# Mutating a minibinder against a LysR substrate-binding domain

The target is a LysR substrate-binding domain-containing protein from Actinomycetes.

Target sequence: MLWLPVAEPDLTVGPTVLTGGRVLAVAADHPLAERGTASPEDLGDNHVVDFGPGVPEYWVTTMVPTRTPLGRRIPRGPAARTFHEILSLVASGQCVHPLGEIAARYNSPPGIVFLPVRDAPTIHYALTWRSTADGPTLRALAQTAADLGAISL

Starting minibinder: MTERKRRALRLLRRILAEIGESEEDLLDFQRENTAGPPYSSFGDAETEAAFREFVRSLAEQLEEFDAE

Predicted complex (target, then binder):
């Protein structure tokens, strides 16, 4: 399963099965935490991580925007190589991190709060599989999921 | 419940008999059959959480189906 868009030639993209909102992970003592919500414009005053070389631009902009809605450049850095490193940078107040609200339901990292993001686009989560692994069981599961319809968080 | 959904749930039961019925069996099936590029691992915690929620929804719909 991946969130959309997916632009990988070796992957088959199946149906959307879940949709949800966005949250912003911030340090528990971050000034934004007192407000209870964030907006995409708030990123202009904060750092997001640098994913480093070898990550395509379309994937970077899917994870984090490069500019705010008003056109401000969003500061980058420090670098992170793993999700755990991102959370460490967030907990120390060095970065903020946008992600899907579903991650907040299953994660309670110490020193981090998740703030709902206003006016953010809905995230679509789709079944995805290697095209070389395509077969009757995967197609039947994908068709079943399509017939049941997507869940909205 | 629509007839399309009933057919889907009957098929789902056959699929689960093949791949396993537990949440962990379905997570293992998902891990074995889906792979992103190496950089998609930044999102693995989020995509696994989304898949767990999907699996819970399937279980709930099967319970409704069995109660009819």
């Amino acid at each position: 399963m991946l969130w959309l868009p997916v632009a990988e030639p070796d992957l088959t993209v199946g149906p959307t099965v879940l949709t949800g909102g966005r949250v912003l992970a911030v340090a528990a003592d971050h000034p934004l935490a007192e407000r209870g919500t964030a907006s995409p414009e708030d990123l202009g005053d904060n750092h997001v991580v640098d994913f480093g070389p070898g990550v395509p631009e379309y994937w970077v902009t899917t994870m984090v925007p490069t500019r705010t809605p008003l056109g401000r450049r969003i500061p980058r850095g420090p670098a992170a190589r793993t999700f755990h490193e991102i959370l460490s940078l967030v907990a120390s107040g060095q970065c903020v991190h946008p992600l899907g609200e579903i991650a907040a339901r299953y994660n309670s990292p110490p020193g981090i709060v998740f703030l709902p993001v206003r006016d953010a686009p809905t995230i679509h989560y789709a079944l995805t599989w290697r095209s070389t692994a395509d077969g009757p069981t995967l197609r039947a599961l994908a068709q079943t999921a399509a017939d049941l319809g997507a869940i909205s968080l | 419940m629509t007839e399309r959904k009933r057919r889907a749930l009957r098929l789902l039961r056959r699929i689960l008999a093949e791949i396993g019925e537990s949440e962990e069996d379905l997570l293992d099936f998902q891990r074995e059959n889906t792979a992103g590029p190496p950089y998609s691992s930044f999102g693995d915690a989020e995509t696994e959480a989304a898949f767990r929620e999907f699996v819970r929804s399937l279980a709930e719909q099967l319970e409704e189906f069995d109660a009819e």

All structures and binding effects described here are computed predictions, not measurements.

## 1. Alanine 49 to glycine

Mutating alanine 49 to glycine, in the binder's third helix, is predicted to be harmless. The alanine methyl rests against target Ile102 and Tyr106, which glycine only grazes, so that packing appears dispensable. With nothing gained, the starting design remains the current lead.

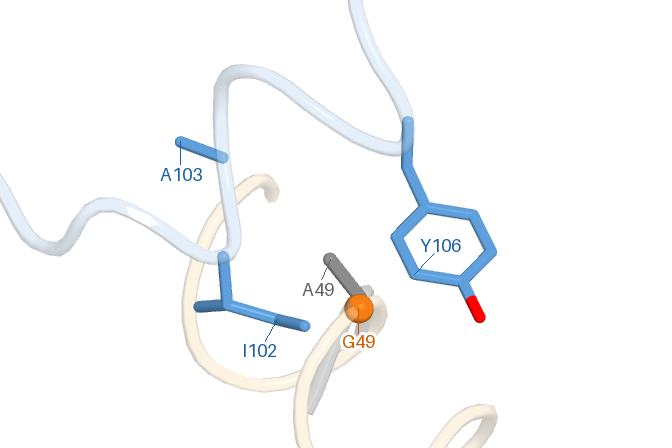
Alanine 49 to glycine, with the old side chain in gray, the new residue in orange and target Ile102, Ala103 and Tyr106 in blue. Dashes in these pictures mark polar contacts in a single prediction; some don't hold up in repeat predictions, and the text doesn't count them.

## 2. Alanine 50 to glycine

One residue along, alanine 50 to glycine gives higher predicted affinity and becomes the current lead. Alanine sits against target Tyr125, while glycine just brushes target Met1, Leu18 and Ile102.

Elsewhere, binder Leu26 reaches target Leu141, and a backbone hydrogen bond from binder Asn33 to target Arg130 gives way to one from binder Ala35 to target Thr128. Removing the methyl may let the binder settle differently.

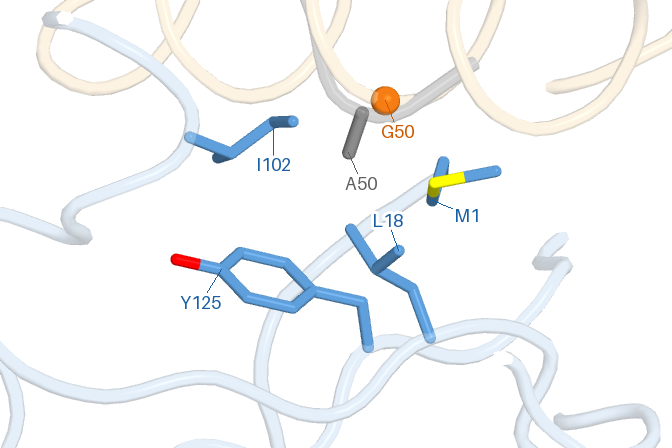
Alanine 50 to glycine, near target Met1, Leu18, Ile102 and Tyr125.

## 3. Tyrosine 39 to leucine, serine 57 to leucine

Together, tyrosine 39 to leucine and serine 57 to leucine are predicted to be very harmful. In the binder's loop, Tyr39 hydrogen-bonds to target Glu8 and Tyr58 and lies against Val55, Pro56 and Trp59. Leucine, lacking both ring and hydroxyl, keeps only Trp59. Position 57, in the third helix, touches target Ile151 either way. The loop mutation looks the likelier cause, though it is not tested alone.

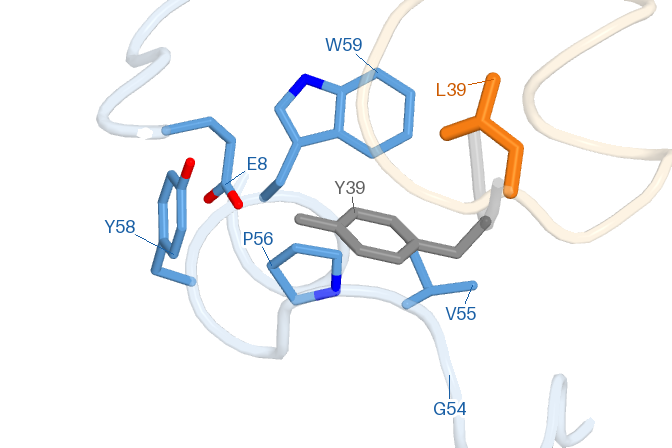
Tyrosine 39 to leucine, with target Glu8, Val55, Pro56, Tyr58 and Trp59.

## 4. Phenylalanine 42 to tyrosine

Predicted affinity is lower with the loop mutation phenylalanine 42 to tyrosine. Phenylalanine nestles among target Phe51, Trp59, Ala80, Arg81, Thr82 and Ile86. Tyrosine hydrogen-bonds to the target backbone at Gly52 and Ala80 and meets Val55, but leaves Trp59, Thr82 and Ile86. Satisfying the hydroxyl may pull the ring from a better seat.

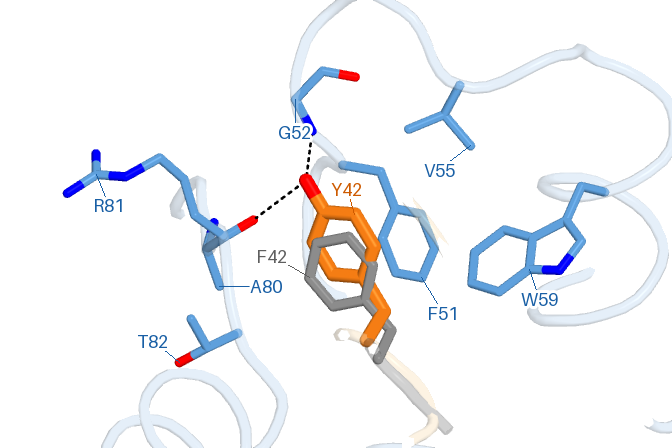
Phenylalanine 42 to tyrosine, among target Phe51, Gly52, Trp59, Ala80 and Thr82.

## 5. Alanine 35 to glutamine, arginine 52 to tryptophan

This variant combines alanine 35 to glutamine with arginine 52 to tryptophan, and predicted affinity is much lower. In the loop, Ala35 pairs its backbone with target Thr128 and tucks against Trp129 and Arg130. Glutamine loses the pairing and only skims target Leu11 and Arg130, perhaps because it is too long to fit beside the strand. Either residue at third-helix position 52 contacts target Tyr106, but tryptophan could share the blame.

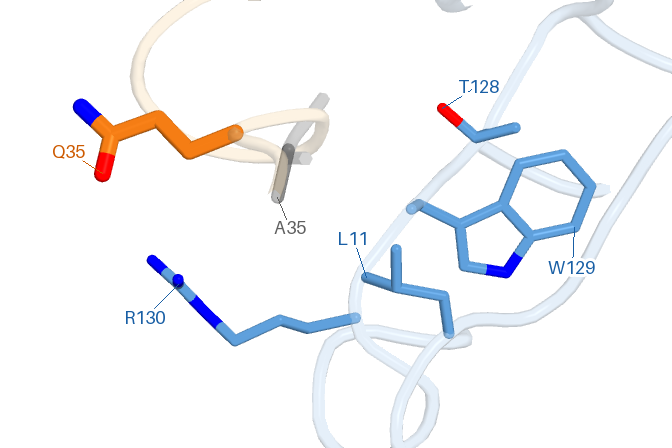
Alanine 35 to glutamine, beside target Leu11, Thr128, Trp129 and Arg130.

## 6. Tyrosine 39 to tryptophan, glutamate 46 to methionine

Pairing tyrosine 39 to tryptophan with glutamate 46 to methionine is predicted to be strongly harmful. Tryptophan preserves the loop's aromatic packing but drops the hydrogen bonds to target Glu8 and Tyr58. In the third helix, Glu46 hydrogen-bonds to target Tyr125 and the Gly100 backbone, whereas methionine merely leans on target Ile102 and Ala103. Either loss of polar contacts could explain the result.

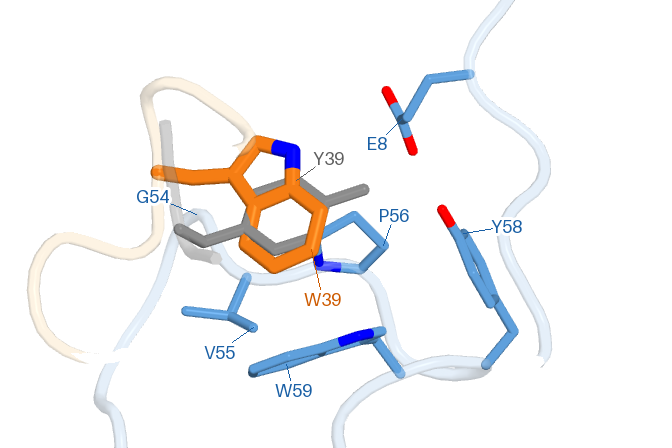
Tyrosine 39 to tryptophan, with target Glu8, Val55, Pro56, Tyr58 and Trp59.

## 7. Isoleucine 15 to valine, alanine 49 to isoleucine

Changing isoleucine 15 to valine and alanine 49 to isoleucine lowers predicted affinity. Position 15, in the first helix, still meets target Ala140 and Leu141, and position 49 still meets target Ile102 and Tyr106, so the local contacts explain little. Binder Ala35 loses its pairing with target Thr128, suggesting a shift that either mutation might cause.

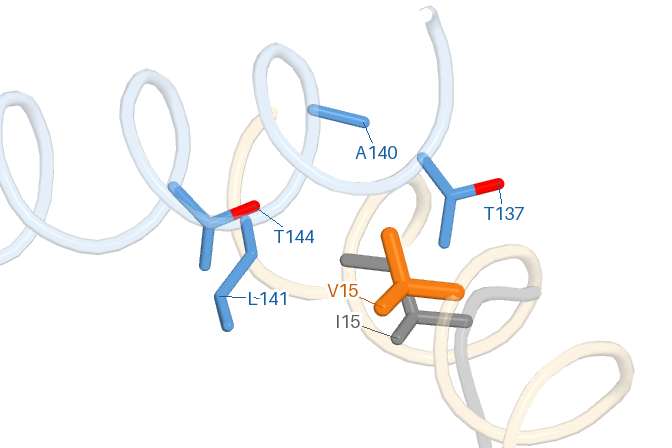
Isoleucine 15 to valine, facing target Thr137, Ala140, Leu141 and Thr144.

## 8. Lysine 5 to glutamate

In the first helix, lysine 5 to glutamate is predicted to be harmful. Both side chains lie against target Leu148, but the new negative charge may be unwelcome near target Asp147. Farther away, binder Leu26 and Phe29 both lose touch with target Leu141.

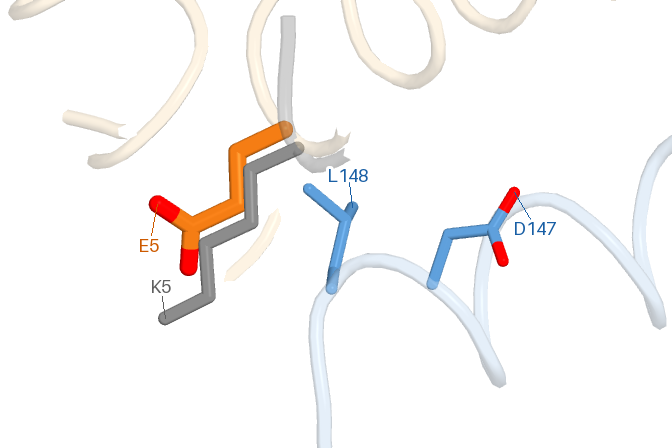
Lysine 5 to glutamate, next to target Asp147 and Leu148.

## 9. Glutamate 53 to arginine

Mutating glutamate 53 to arginine, in the third helix, gives lower predicted affinity. Glutamate forms a salt bridge with target Arg105, hydrogen-bonds to Tyr106 and touches Leu18, Ile102 and Leu153. Arginine retains only Ile102. This patch seems to prefer an acidic side chain that can accept hydrogen bonds.

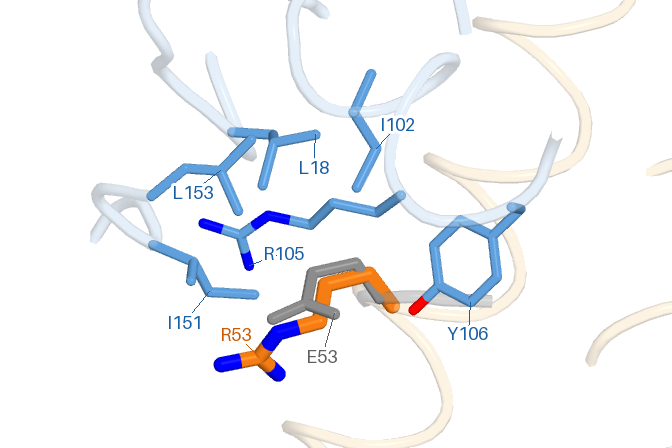
Glutamate 53 to arginine, with target Leu18, Ile102, Arg105, Tyr106 and Leu153.

## 10. Phenylalanine 51 to arginine

Also in the binder's third helix, phenylalanine 51 to arginine is predicted to be helpful, and it joins Gly50 in the current lead. The phenyl ring rests on target Met1. Arginine hardly reaches that residue, and binder Phe54 takes up the contact. Removing one ring may make room for another, while arginine is well suited to facing water.

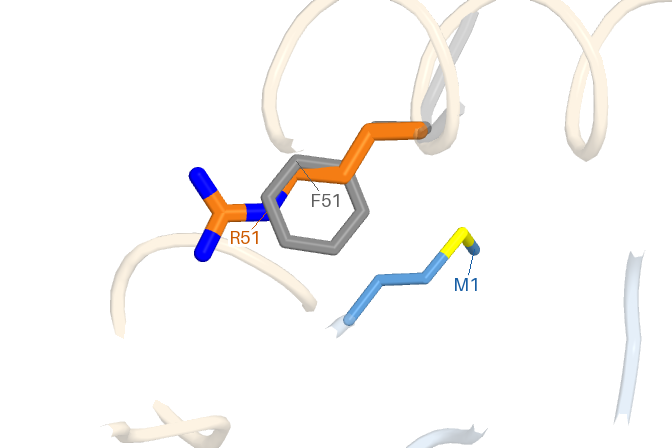
Phenylalanine 51 to arginine, beside target Met1.

## 11. Threonine 34 to leucine

Predicted affinity is about the same after threonine 34 to leucine, so the current lead stands. This loop threonine lightly brushes target Met1, Leu127, Thr128, Trp129 and Leu138. Leucine sits more firmly on Trp129, but binder Ala35 and Gly36 lose their contacts with target Arg130. The gains and losses may cancel.

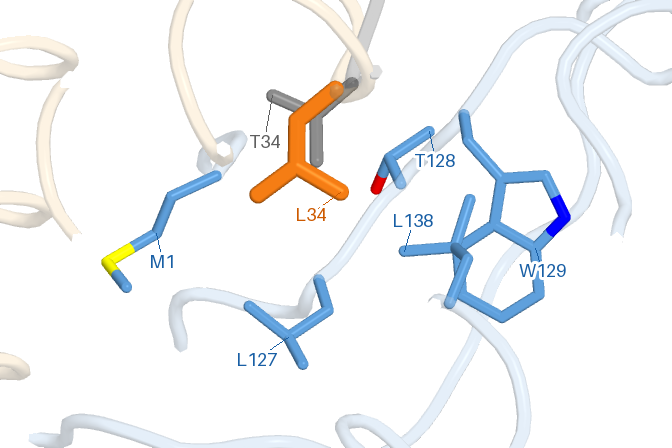
Threonine 34 to leucine, near target Met1, Leu127, Thr128, Trp129 and Leu138.

## 12. Alanine 45 to isoleucine

Alanine 45 to isoleucine, early in the third helix, is predicted to be very harmful. Alanine fits against target Phe83. The variant cannot be placed reliably on the target, so there are no new contacts to interpret. A bulky, branched side chain plausibly has no room here.

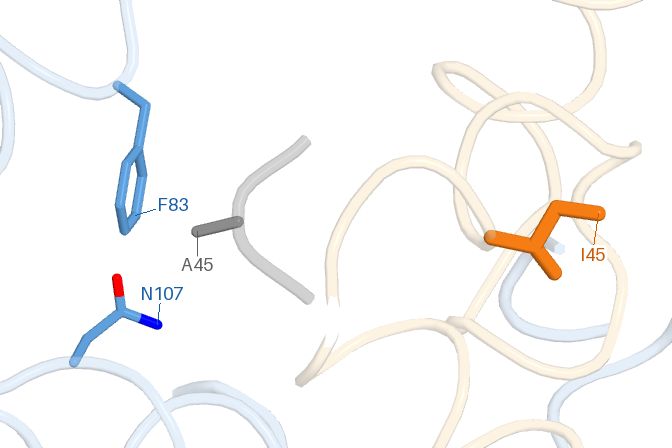
Alanine 45 to isoleucine, overlaid on the current lead's pose, with target Phe83 and Asn107.

## 13. Leucine 11 to arginine, glutamine 30 to valine

With leucine 11 to arginine and glutamine 30 to valine, predicted affinity is higher, and both mutations enter the current lead. In the first helix, binder Leu11 touches only target Ala140. Arginine keeps that contact, extends along target Gln143, hydrogen-bonds to Thr144 and forms a salt bridge with Asp147. Its long stem and charged tip suit a surface that runs from nonpolar to acidic.

Position 30, in the second helix, makes only glancing contact before and after. Arginine offers the clearer explanation, but valine may contribute too.

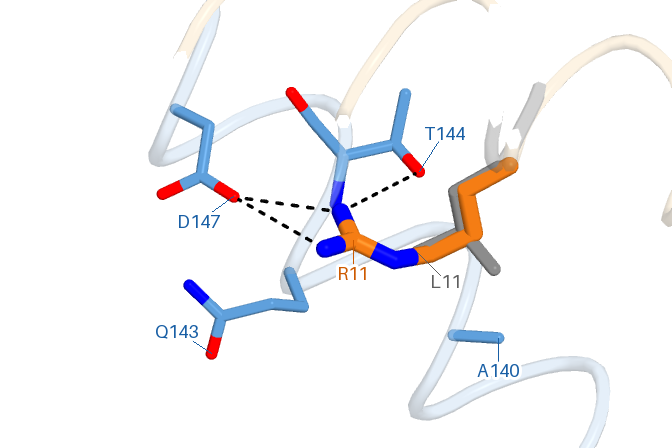
Leucine 11 to arginine, alongside target Ala140, Gln143, Thr144 and Asp147.

## 14. Leucine 58 to phenylalanine

The third-helix mutation leucine 58 to phenylalanine is predicted to be harmful. Leucine just skims target Leu141 and Leu148, while phenylalanine presses against both, plus Thr144 and Ala145. Elsewhere, however, binder Tyr39 loses its hydrogen bond to target Glu8, and the Glu53 backbone loses its bond to target Tyr106. The ring may act as a wedge, adding local contact at the expense of the wider fit.

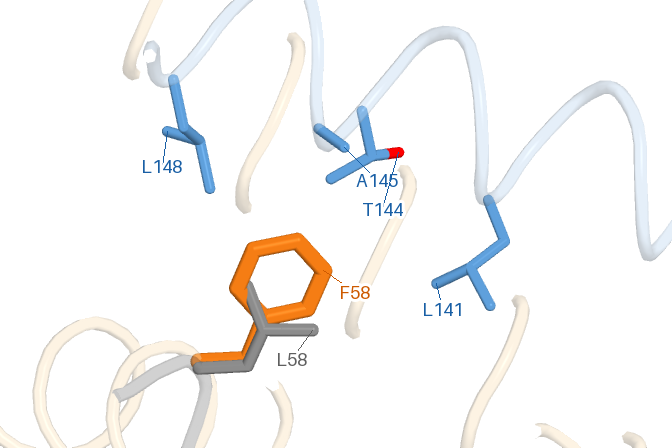
Leucine 58 to phenylalanine, facing target Leu141, Thr144, Ala145 and Leu148.

## 15. Leucine 58 to valine

At the same position, leucine 58 to valine is predicted to be harmless, and the current lead keeps its leucine. Valine trades leucine's faint contacts for a closer one with target Leu148 and spares the hydrogen bonds lost with phenylalanine. This fits a site that accepts modest aliphatic side chains but has limited space.

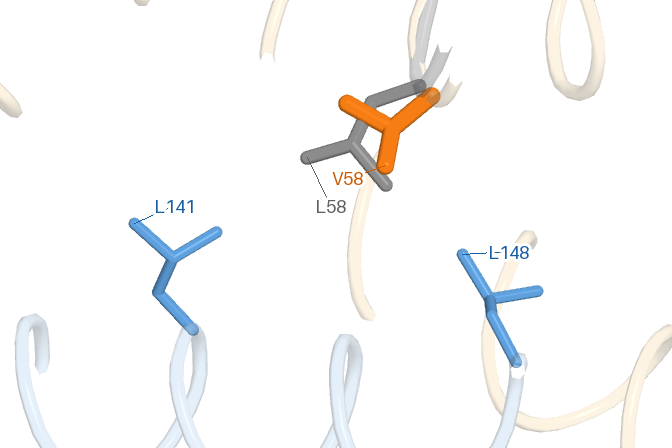
Leucine 58 to valine, facing target Leu141 and Leu148.

## 16. Glutamate 18 to aspartate, phenylalanine 42 to serine

Combining glutamate 18 to aspartate with phenylalanine 42 to serine leaves predicted affinity essentially unchanged, and neither is carried forward. In the first helix, the shorter aspartate loses glutamate's hydrogen bond to target Thr137. Serine gives up the ring's contacts with target Phe51, Met63, Thr82 and Ile86, instead touching Phe83 and hydrogen-bonding to His97.

Neighboring binder Ser41 now meets target Met63 and pairs with the Arg81 backbone. The loop may compensate by rearranging, which the bulkier tyrosine of variant 4 might not allow.

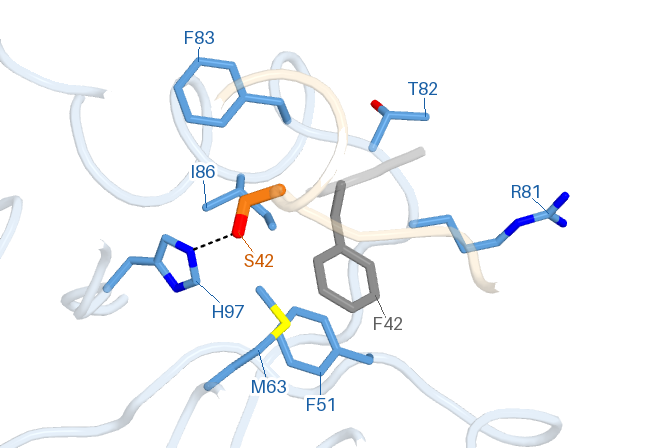
Phenylalanine 42 to serine, among target Phe51, Met63, Arg81, Phe83, Ile86 and His97.

## 17. Alanine 45 to glycine, arginine 56 to alanine

Alanine 45 to glycine and arginine 56 to alanine, both in the third helix, together give much lower predicted affinity. Glycine loosens alanine's contact with target Phe83, and position 56 loses a faint contact with target Tyr106. Binder Ala35 also loses a backbone hydrogen bond to target Met1. Alongside variant 12, this suggests that a methyl suits position 45, although glycine's effect is not isolated.

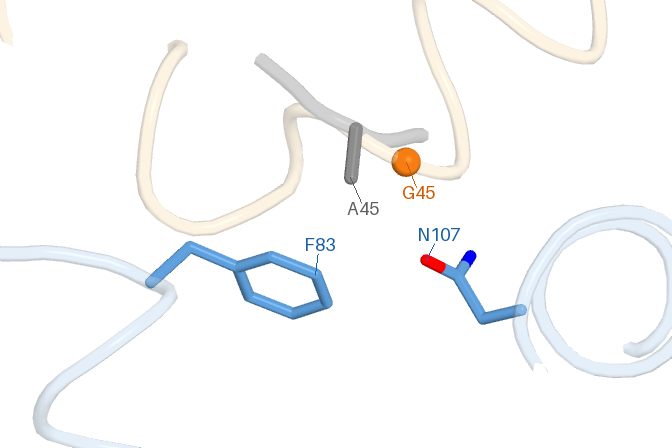
Alanine 45 to glycine, near target Phe83 and Asn107.

## What this target wants

The best design overall is variant 13, which carries Arg11, Val30, Gly50 and Arg51 and has much higher predicted affinity than the start.

Final sequence: MTERKRRALRRLRRILAEIGESEEDLLDFVRENTAGPPYSSFGDAETEAGRREFVRSLAEQLEEFDAE

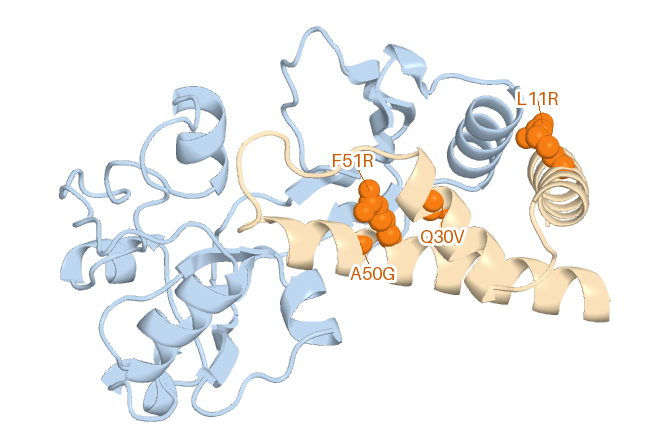
The final complex, with the target in pale blue, the binder in pale orange and side chains that differ from the start as orange spheres.

Along the target helix from Thr137 to Leu148, the predictions favor nonpolar packing from binder Ala8, Leu9, Ile15, Leu26, Phe29 and Phe54. Positive side chains at binder positions 5 and 11 appear to suit the area around target Asp147.

In the binder's loop, they favor a small residue at 35, whose backbone pairs with the target strand, and tyrosine's ring and hydroxyl at 39, though both readings rest on paired mutations. Phenylalanine suits position 42, where serine also appears tolerable. In the third helix, they favor alanine at 45, glycine at 50, arginine over phenylalanine at 51, and hydrogen-bonding glutamates at 53 and probably 46.

The predictions argue against reversing the charge at binder positions 5 or 53, adding bulk at 45 or 58, and placing tyrosine at 42. They tend to favor a new contact only when the rest of the interface keeps its fit.